The target was a DUF4384 domain-containing protein from Rhodospirillales.

Target sequence: MTLSGVVRRGDDALVRQGLAERGVPEDATRLMLTSFDGAYCPALDLLRPMLGPAGAAPSVDVVGRLPLQKGELMRLDVQMPDWPAHLYVAYFMQSGQVANLVPSALQAAGARVRLGEPQGSFTGWEVDEPFGTDLAVVIASDRPLFGTSRPVVEAQDAYVSALAAALRSARASGTRVVVRPVVVETVARR

Starting minibinder sequence: MEFKISDIKTWDDMDEFKKKMDEKMSKMSDEERKKLKEKLLKEAKKRAKGPKFFLSILKGLINELL

All structures and binding effects described here were inferred by computation, not measured.

## Variant 1: Ser56 to Asn

Ser56, in the binder's third helix, hydrogen-bonded to the target backbone at Gly124 and Glu126 and rested against Trp125. Mutating it to Asn left computed binding about the same, so the starting design remained the template, the best design so far. Asn kept those interactions and added packing against Gly124, suggesting that either small polar side chain could serve this stretch of backbone.

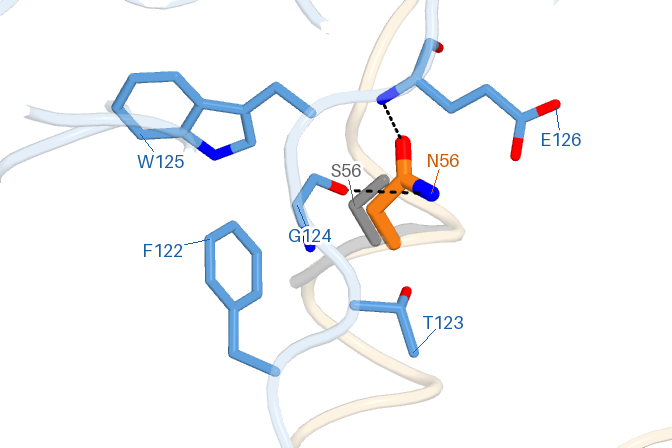
Ser56 to Asn, with the old side chain in gray, the new one in orange and target residues Phe122 through Glu126 in blue. Here and below, any dashes link polar atoms that lie close in one sampled model; the text counts only contacts that most of the models share.

## Variant 2: Met14 to Glu, Pro51 to Trp

Met14, in the binder's first helix, grazed target Val152, while Pro51, in the loop before the third helix, leaned on target Val153. With Glu and Trp in their places, the modelled interaction got much weaker. The binder could not be placed reliably, and neither mutation could be blamed individually.

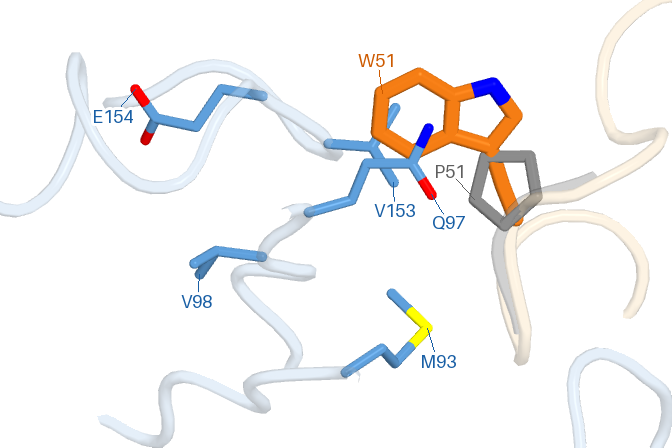
Pro51 to Trp, beside target Met93, Gln97 and Val153.

## Variant 3: Gly50 to Glu

Binder loop residue Gly50 made only faint contact with target Glu129 and Pro130. Computed binding fell sharply with Glu here, and no dependable bound structure emerged. The loop may have needed glycine's backbone freedom, or the new acid may have been repelled by Glu129.

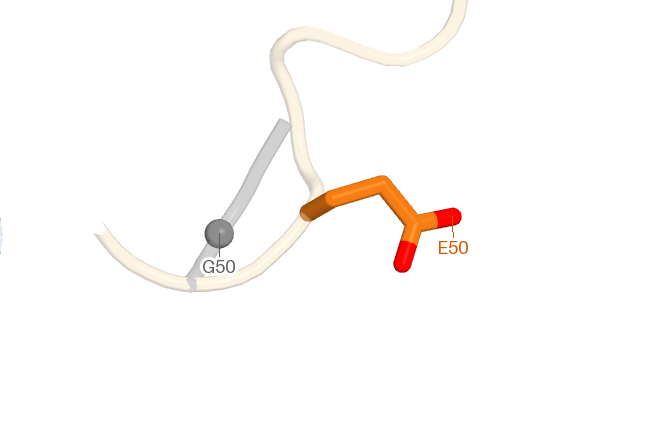
Gly50 to Glu, with no target residue near enough to draw.

## Variant 4: Trp11 to Tyr, Gly60 to Ala

Trp11, in the binder's first helix, lay against target Pro103 and Val152, hydrogen-bonded to the backbone of Asn100 and made a backbone-to-backbone bond with Arg150. Binder Gly60, in the third helix, skimmed target Ser121 and Phe122. With Tyr and Ala substituted, the modelled interaction got stronger, and this variant became the template.

Tyr11 retained the Asn100 bond and the packing, though not the Arg150 bond. Ala60 met target Phe122 and bonded through its backbone to Ser121, which also gained a hydrogen bond from binder Glu64. Binder Thr10 eased away from target Pro151, and binder Asp12 lost its backbone bond to target Ser149. Alanine's methyl may have added nonpolar contact and steadied the helix, but the gain could only be assigned to the pair.

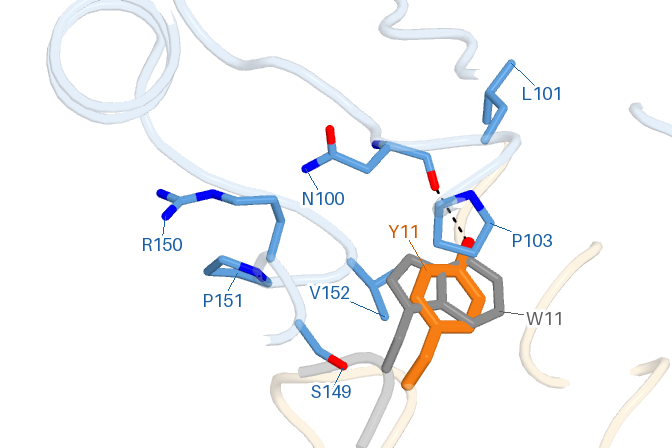
Trp11 to Tyr, among target Asn100, Pro103, Arg150 and Val152.

## Variant 5: Phe53 to His

Binder loop residue Phe53 nestled among target Met74, Tyr91, Leu101, Trp125, Glu126 and Val127. His made the design far less likely to bind, by the model. The smaller ring reached only Tyr91, Leu101 and Trp125, and binder Ser56 lost its bond to the Glu126 backbone. A polar imidazole was probably a poor filling for this largely hydrophobic pocket.

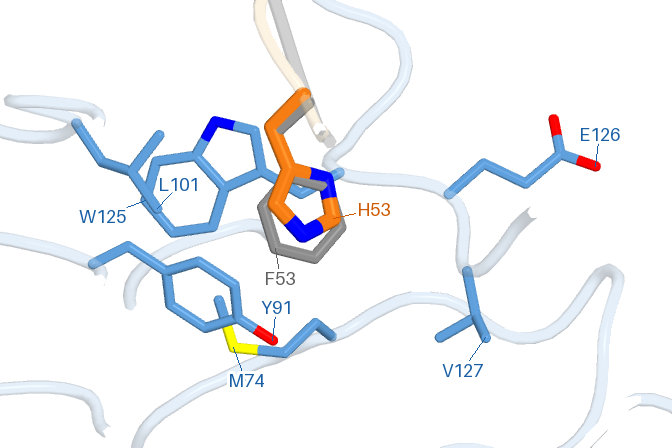
Phe53 to His, surrounded by target Met74, Tyr91, Leu101 and Trp125.

## Variant 6: Tyr11 to Val, Phe53 to Arg

This variant replaced binder Tyr11, which engaged target Asn100, Pro103 and Val152, along with the pocket residue Phe53. Computed binding went down steeply, leaving no trustworthy arrangement of the complex. Val lacked tyrosine's hydroxyl and reach, while Arg brought charge to a hydrophobic site, so either could have been responsible.

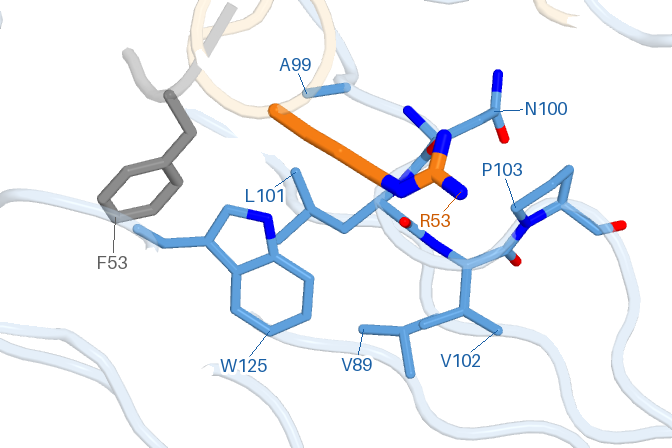
Phe53 to Arg, overlaid on the earlier design's pose near target Ala99, Leu101 and Trp125.

## Variant 7: Phe53 to Ala, Glu64 to Arg

Here the pocket-filling Phe53 was cut back to Ala, and the binder's third-helix Glu64, which touched and hydrogen-bonded to target Ser121, became Arg. The modelled interaction was far weaker, and the binder's position was uncertain. An emptied pocket was a plausible cause, although the effect of Arg64 was not isolated.

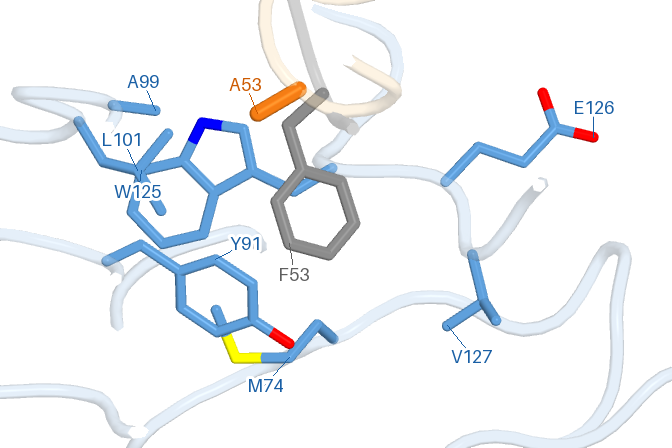
Phe53 to Ala, with target Met74, Tyr91, Leu101 and Trp125.

## Variant 8: Phe53 to Met

The binder's Phe53 ring, seated in the pocket around target Leu101 and Trp125, was exchanged for a flexible hydrophobic chain. Computed binding dropped a long way. Met still reached target Met74, Tyr91, Leu101 and Trp125, but missed Glu126 and Val127. Binder Lys52 shifted its packing from target Tyr91 to Asp128, and binder Asp12 and Ala60 lost hydrogen bonds. Hydrophobicity alone was apparently not enough without the broad, flat phenyl ring.

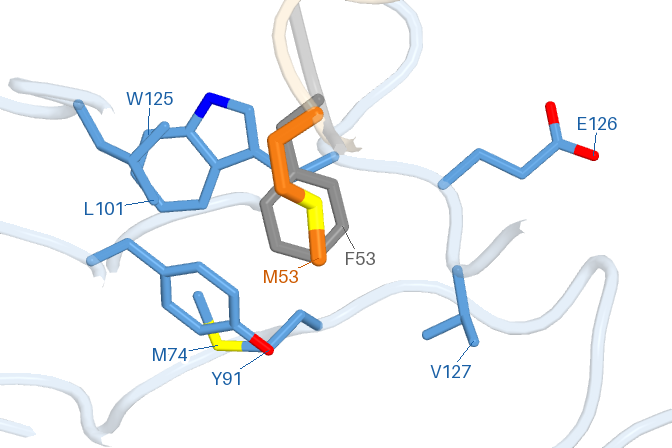
Phe53 to Met, amid target Met74, Tyr91, Leu101 and Trp125 through Val127.

## Variant 9: Asn63 to Leu

Asn63, late in the binder's third helix, sat against target Ser121 and hydrogen-bonded to its backbone. The Leu variant was about as likely to bind, by the model, and was not carried forward. Leu only brushed Ser121, and binder Glu64 also stopped packing there, so these particular contacts seemed dispensable.

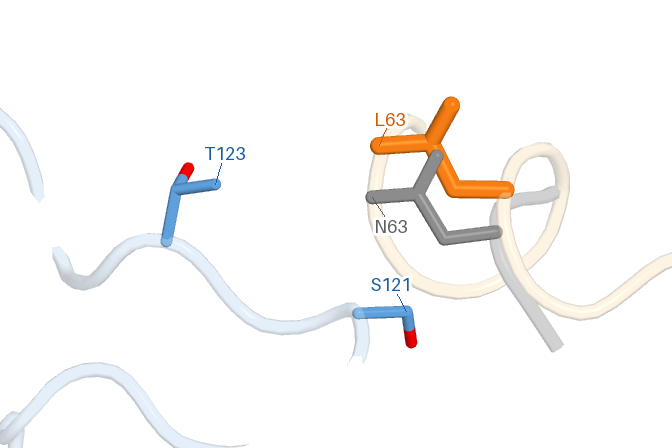
Asn63 to Leu, next to target Ser121 and Thr123.

## Variant 10: Thr10 to Ile, Tyr11 to Ser

Binder loop residue Thr10 lay loosely along target Ser149 through Val152, while its neighbor Tyr11 spanned target Asn100, Pro103 and Val152. Changing them to Ile and Ser greatly weakened the modelled interaction. No binding mode could be assigned with confidence. Ser was probably too short to stand in for the aromatic ring, though Ile may also have contributed.

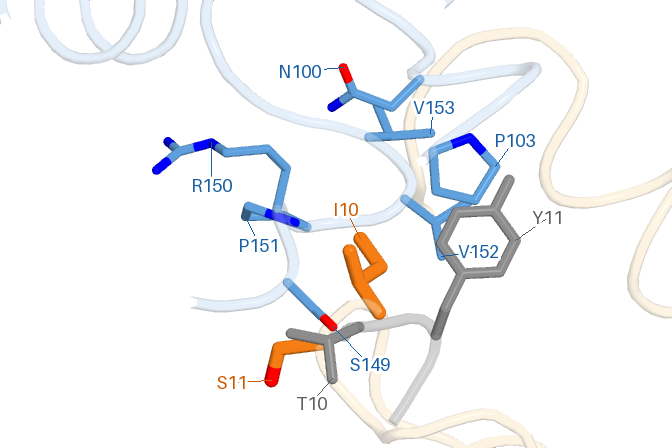
Thr10 to Ile and Tyr11 to Ser, overlaid on the earlier design's pose beside target Asn100, Pro103 and Ser149 through Val153.

## Variant 11: Pro51 to Gly

In the template, binder Pro51 contacted target Gln97 and Val153. Gly made little difference to computed binding, and Pro was retained. Gly gave up that packing for glancing contact with target Met93 and Glu129, while binder Lys52 traded target Tyr91 for Glu129. Proline's rigid ring did not appear essential to the loop.

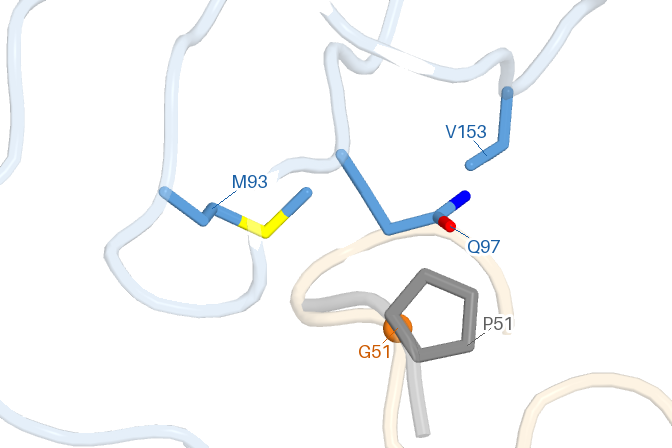
Pro51 to Gly, near target Met93, Gln97 and Val153.

## Variant 12: Lys9 to Leu

Lys9, in the loop before the binder's first helix, made a backbone-to-backbone hydrogen bond with target Val152. With Leu, the design was much less likely to bind, by the model. That bond survived, but binder Asp12 lost its hydrogen bond to target Ser149, and binder Asn63 and Glu64 lost theirs to target Ser121. The local contact did not explain the drop, though the other losses hinted at a shift in how the binder sat.

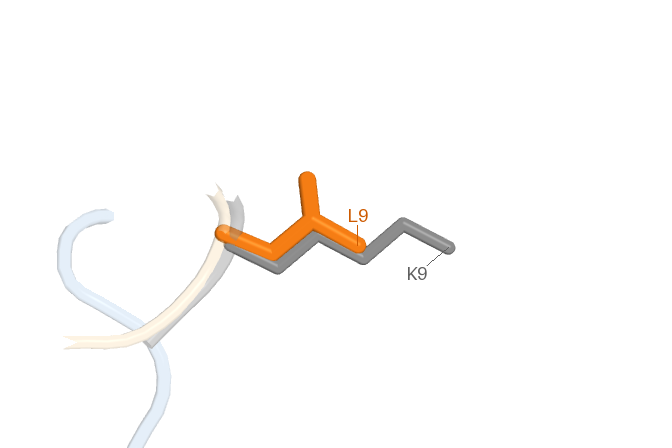
Lys9 to Leu, with no target residue close enough to show.

## Variant 13: Lys52 to Glu, Asn63 to Met

Binder loop residue Lys52 formed a salt bridge with target Asp134, hydrogen-bonded to Thr186 and the Pro130 backbone, and ran alongside Tyr91, Met93 and Pro130. It became Glu, while binder Asn63, a partner of target Ser121, became Met. Computed binding went down heavily.

Glu52 touched target Met93 and Asp128 but put negative charge near Asp134, with the salt bridge and hydrogen bonds gone. Met63 hardly reached Ser121, and binder Pro51 lost target Gln97. Since Leu had been tolerated at position 63, the charge reversal was the likelier cause, though it was not tested alone.

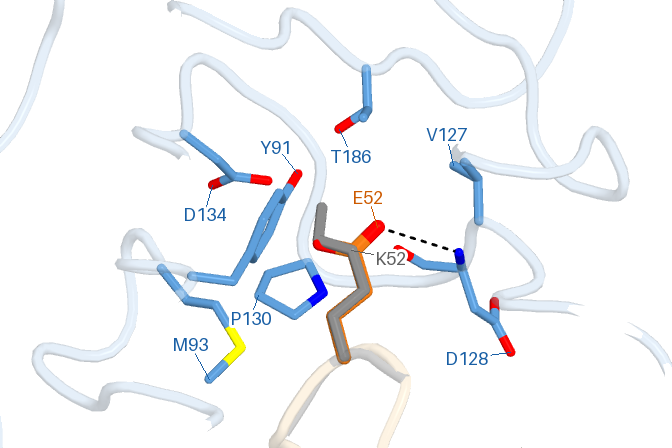
Lys52 to Glu, among target Tyr91, Met93, Pro130, Asp134 and Thr186.

## Variant 14: Tyr11 to Asp, Phe54 to Leu

Binder Tyr11 and the third-helix Phe54 both pressed against target Val152, with the former also covering Pro103 and the latter Val153. Substituting Asp and Leu made the modelled interaction much weaker and left the docking unresolved. Losing aromatic cover over this nonpolar patch while adding a charge probably hurt, but each mutation's share was unknown.

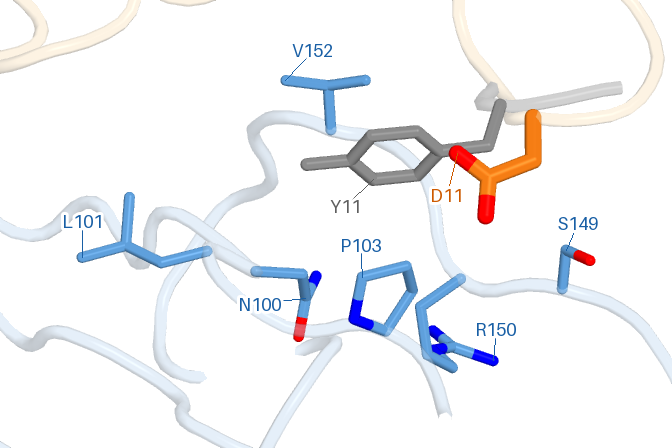
Tyr11 to Asp, beside target Asn100, Pro103 and Val152.

## Variant 15: Met14 to His

Binder Met14, with its marginal contact to target Val152, was now mutated alone. The His variant was far less likely to bind, by the model. His made no consistent target contact, but so small a loss hardly explained the result. Met may have supported the binder's own hydrophobic packing, which would also fit the variant containing Glu14.

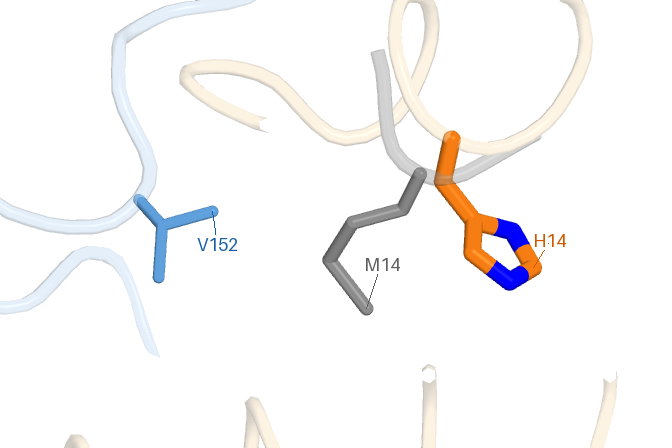
Met14 to His, near target Val152.

## Variant 16: Lys9 to Tyr, Gly50 to His

These binder loop mutations replaced Lys9, backbone-paired with target Val152, and Gly50, lightly touching target Glu129 and Pro130. Computed binding fell greatly, with no credible complex to inspect. Each position had already proved sensitive alone, so either change might have disturbed its loop.

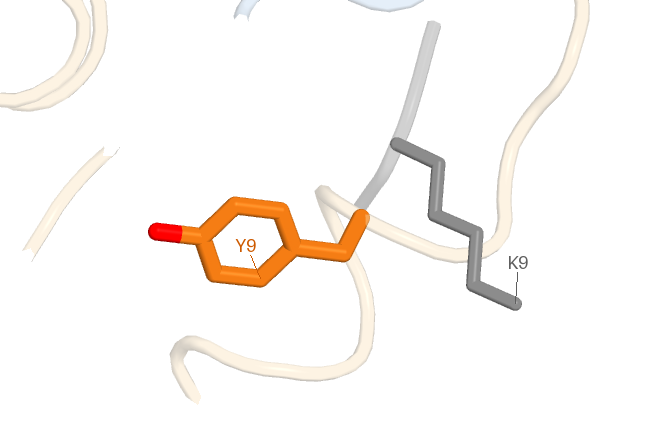
Lys9 to Tyr, overlaid on the earlier design's pose, with no target residue near enough to draw.

## Variant 17: Pro51 to Tyr

Binder Pro51, resting against target Gln97 and Val153, was replaced with Tyr. Computed binding went up, and this variant became the template. Tyr had the same partners, so new contacts did not account for the gain, but its larger ring may have covered them more fully. The earlier Trp here had come with Met14 to Glu, so it had not shown that aromatic residues were unwelcome.

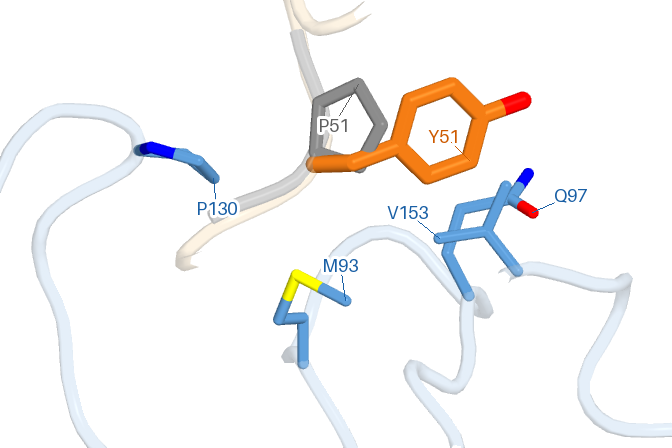
Pro51 to Tyr, with target Met93, Gln97, Pro130 and Val153.

## Variant 18: Ser56 to Glu

Binder Ser56 still bonded to the target backbone at Gly124 and Glu126 and touched Trp125. With Glu, the modelled interaction stayed about as strong, and the template was kept. Glu lay against Gly124 and Glu126 without those bonds, close to the latter's negative charge. Binder Lys52 and Asn63 lost bonds to the target backbone at Asp128 and Ser121, and binder Ile57 lost target Val152. The contacts did not explain why this cost so little.

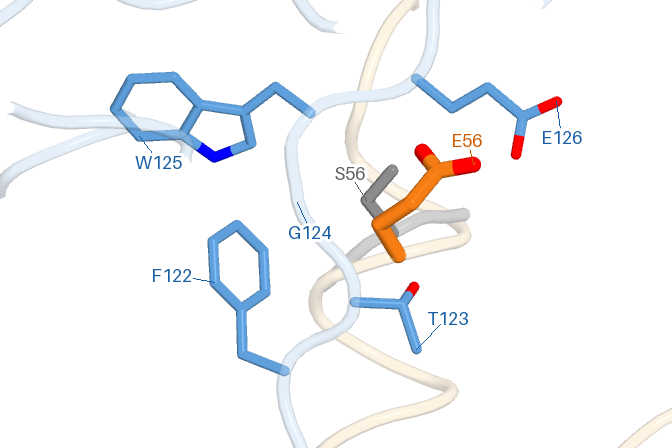
Ser56 to Glu, alongside target Gly124, Trp125 and Glu126.

## The final design and what the predictions favored

The best design was variant 17, carrying Trp11 to Tyr, Pro51 to Tyr and Gly60 to Ala. By the model, it was far more likely to bind than the starting design, and its interface was predicted with confidence.

Final sequence: MEFKISDIKTYDDMDEFKKKMDEKMSKMSDEERKKLKEKLLKEAKKRAKGYKFFLSILKALINELL

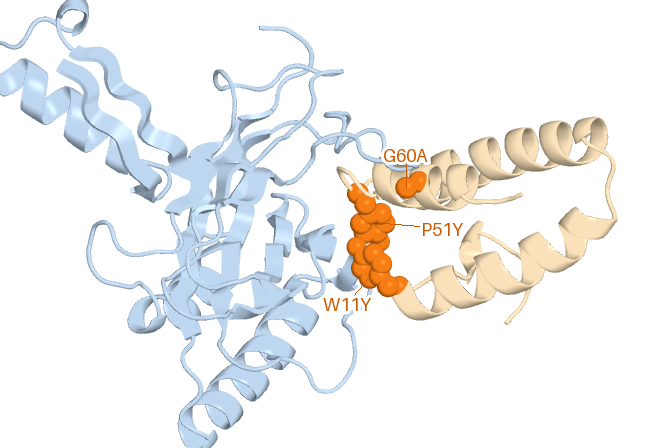
The whole final complex, with the target in pale blue, the binder in pale orange and side chains that differ from the start as orange spheres.

The predictions favored a binder anchored by the loop before its third helix. Phe53 filled the target pocket lined by Met74, Tyr91, Leu101 and Trp125, where neither His nor Met could replace it. Beside it, Lys52 offered a positive charge to target Asp134, and Tyr51 was preferred over Pro against target Gln97 and Val153.

The target's Pro103, Val152 and Val153 patch was best served by nonpolar cover from binder Tyr11, Phe54 and Ile57, with an aromatic residue at position 11 that could also hydrogen-bond to the target's Asn100 backbone. A small Ala60 against target Phe122 was favored together with Tyr11. Binder positions 56 and 63 tolerated losing their hydrogen bonds.

The predictions argued against altering binder Phe53 and, on the less direct evidence of paired mutations, against an acid at position 52 or a small residue at position 11. They also favored keeping Lys9, Met14 and Gly50, which made little side-chain contact with the target, yet cost a great deal of computed binding whenever they were replaced.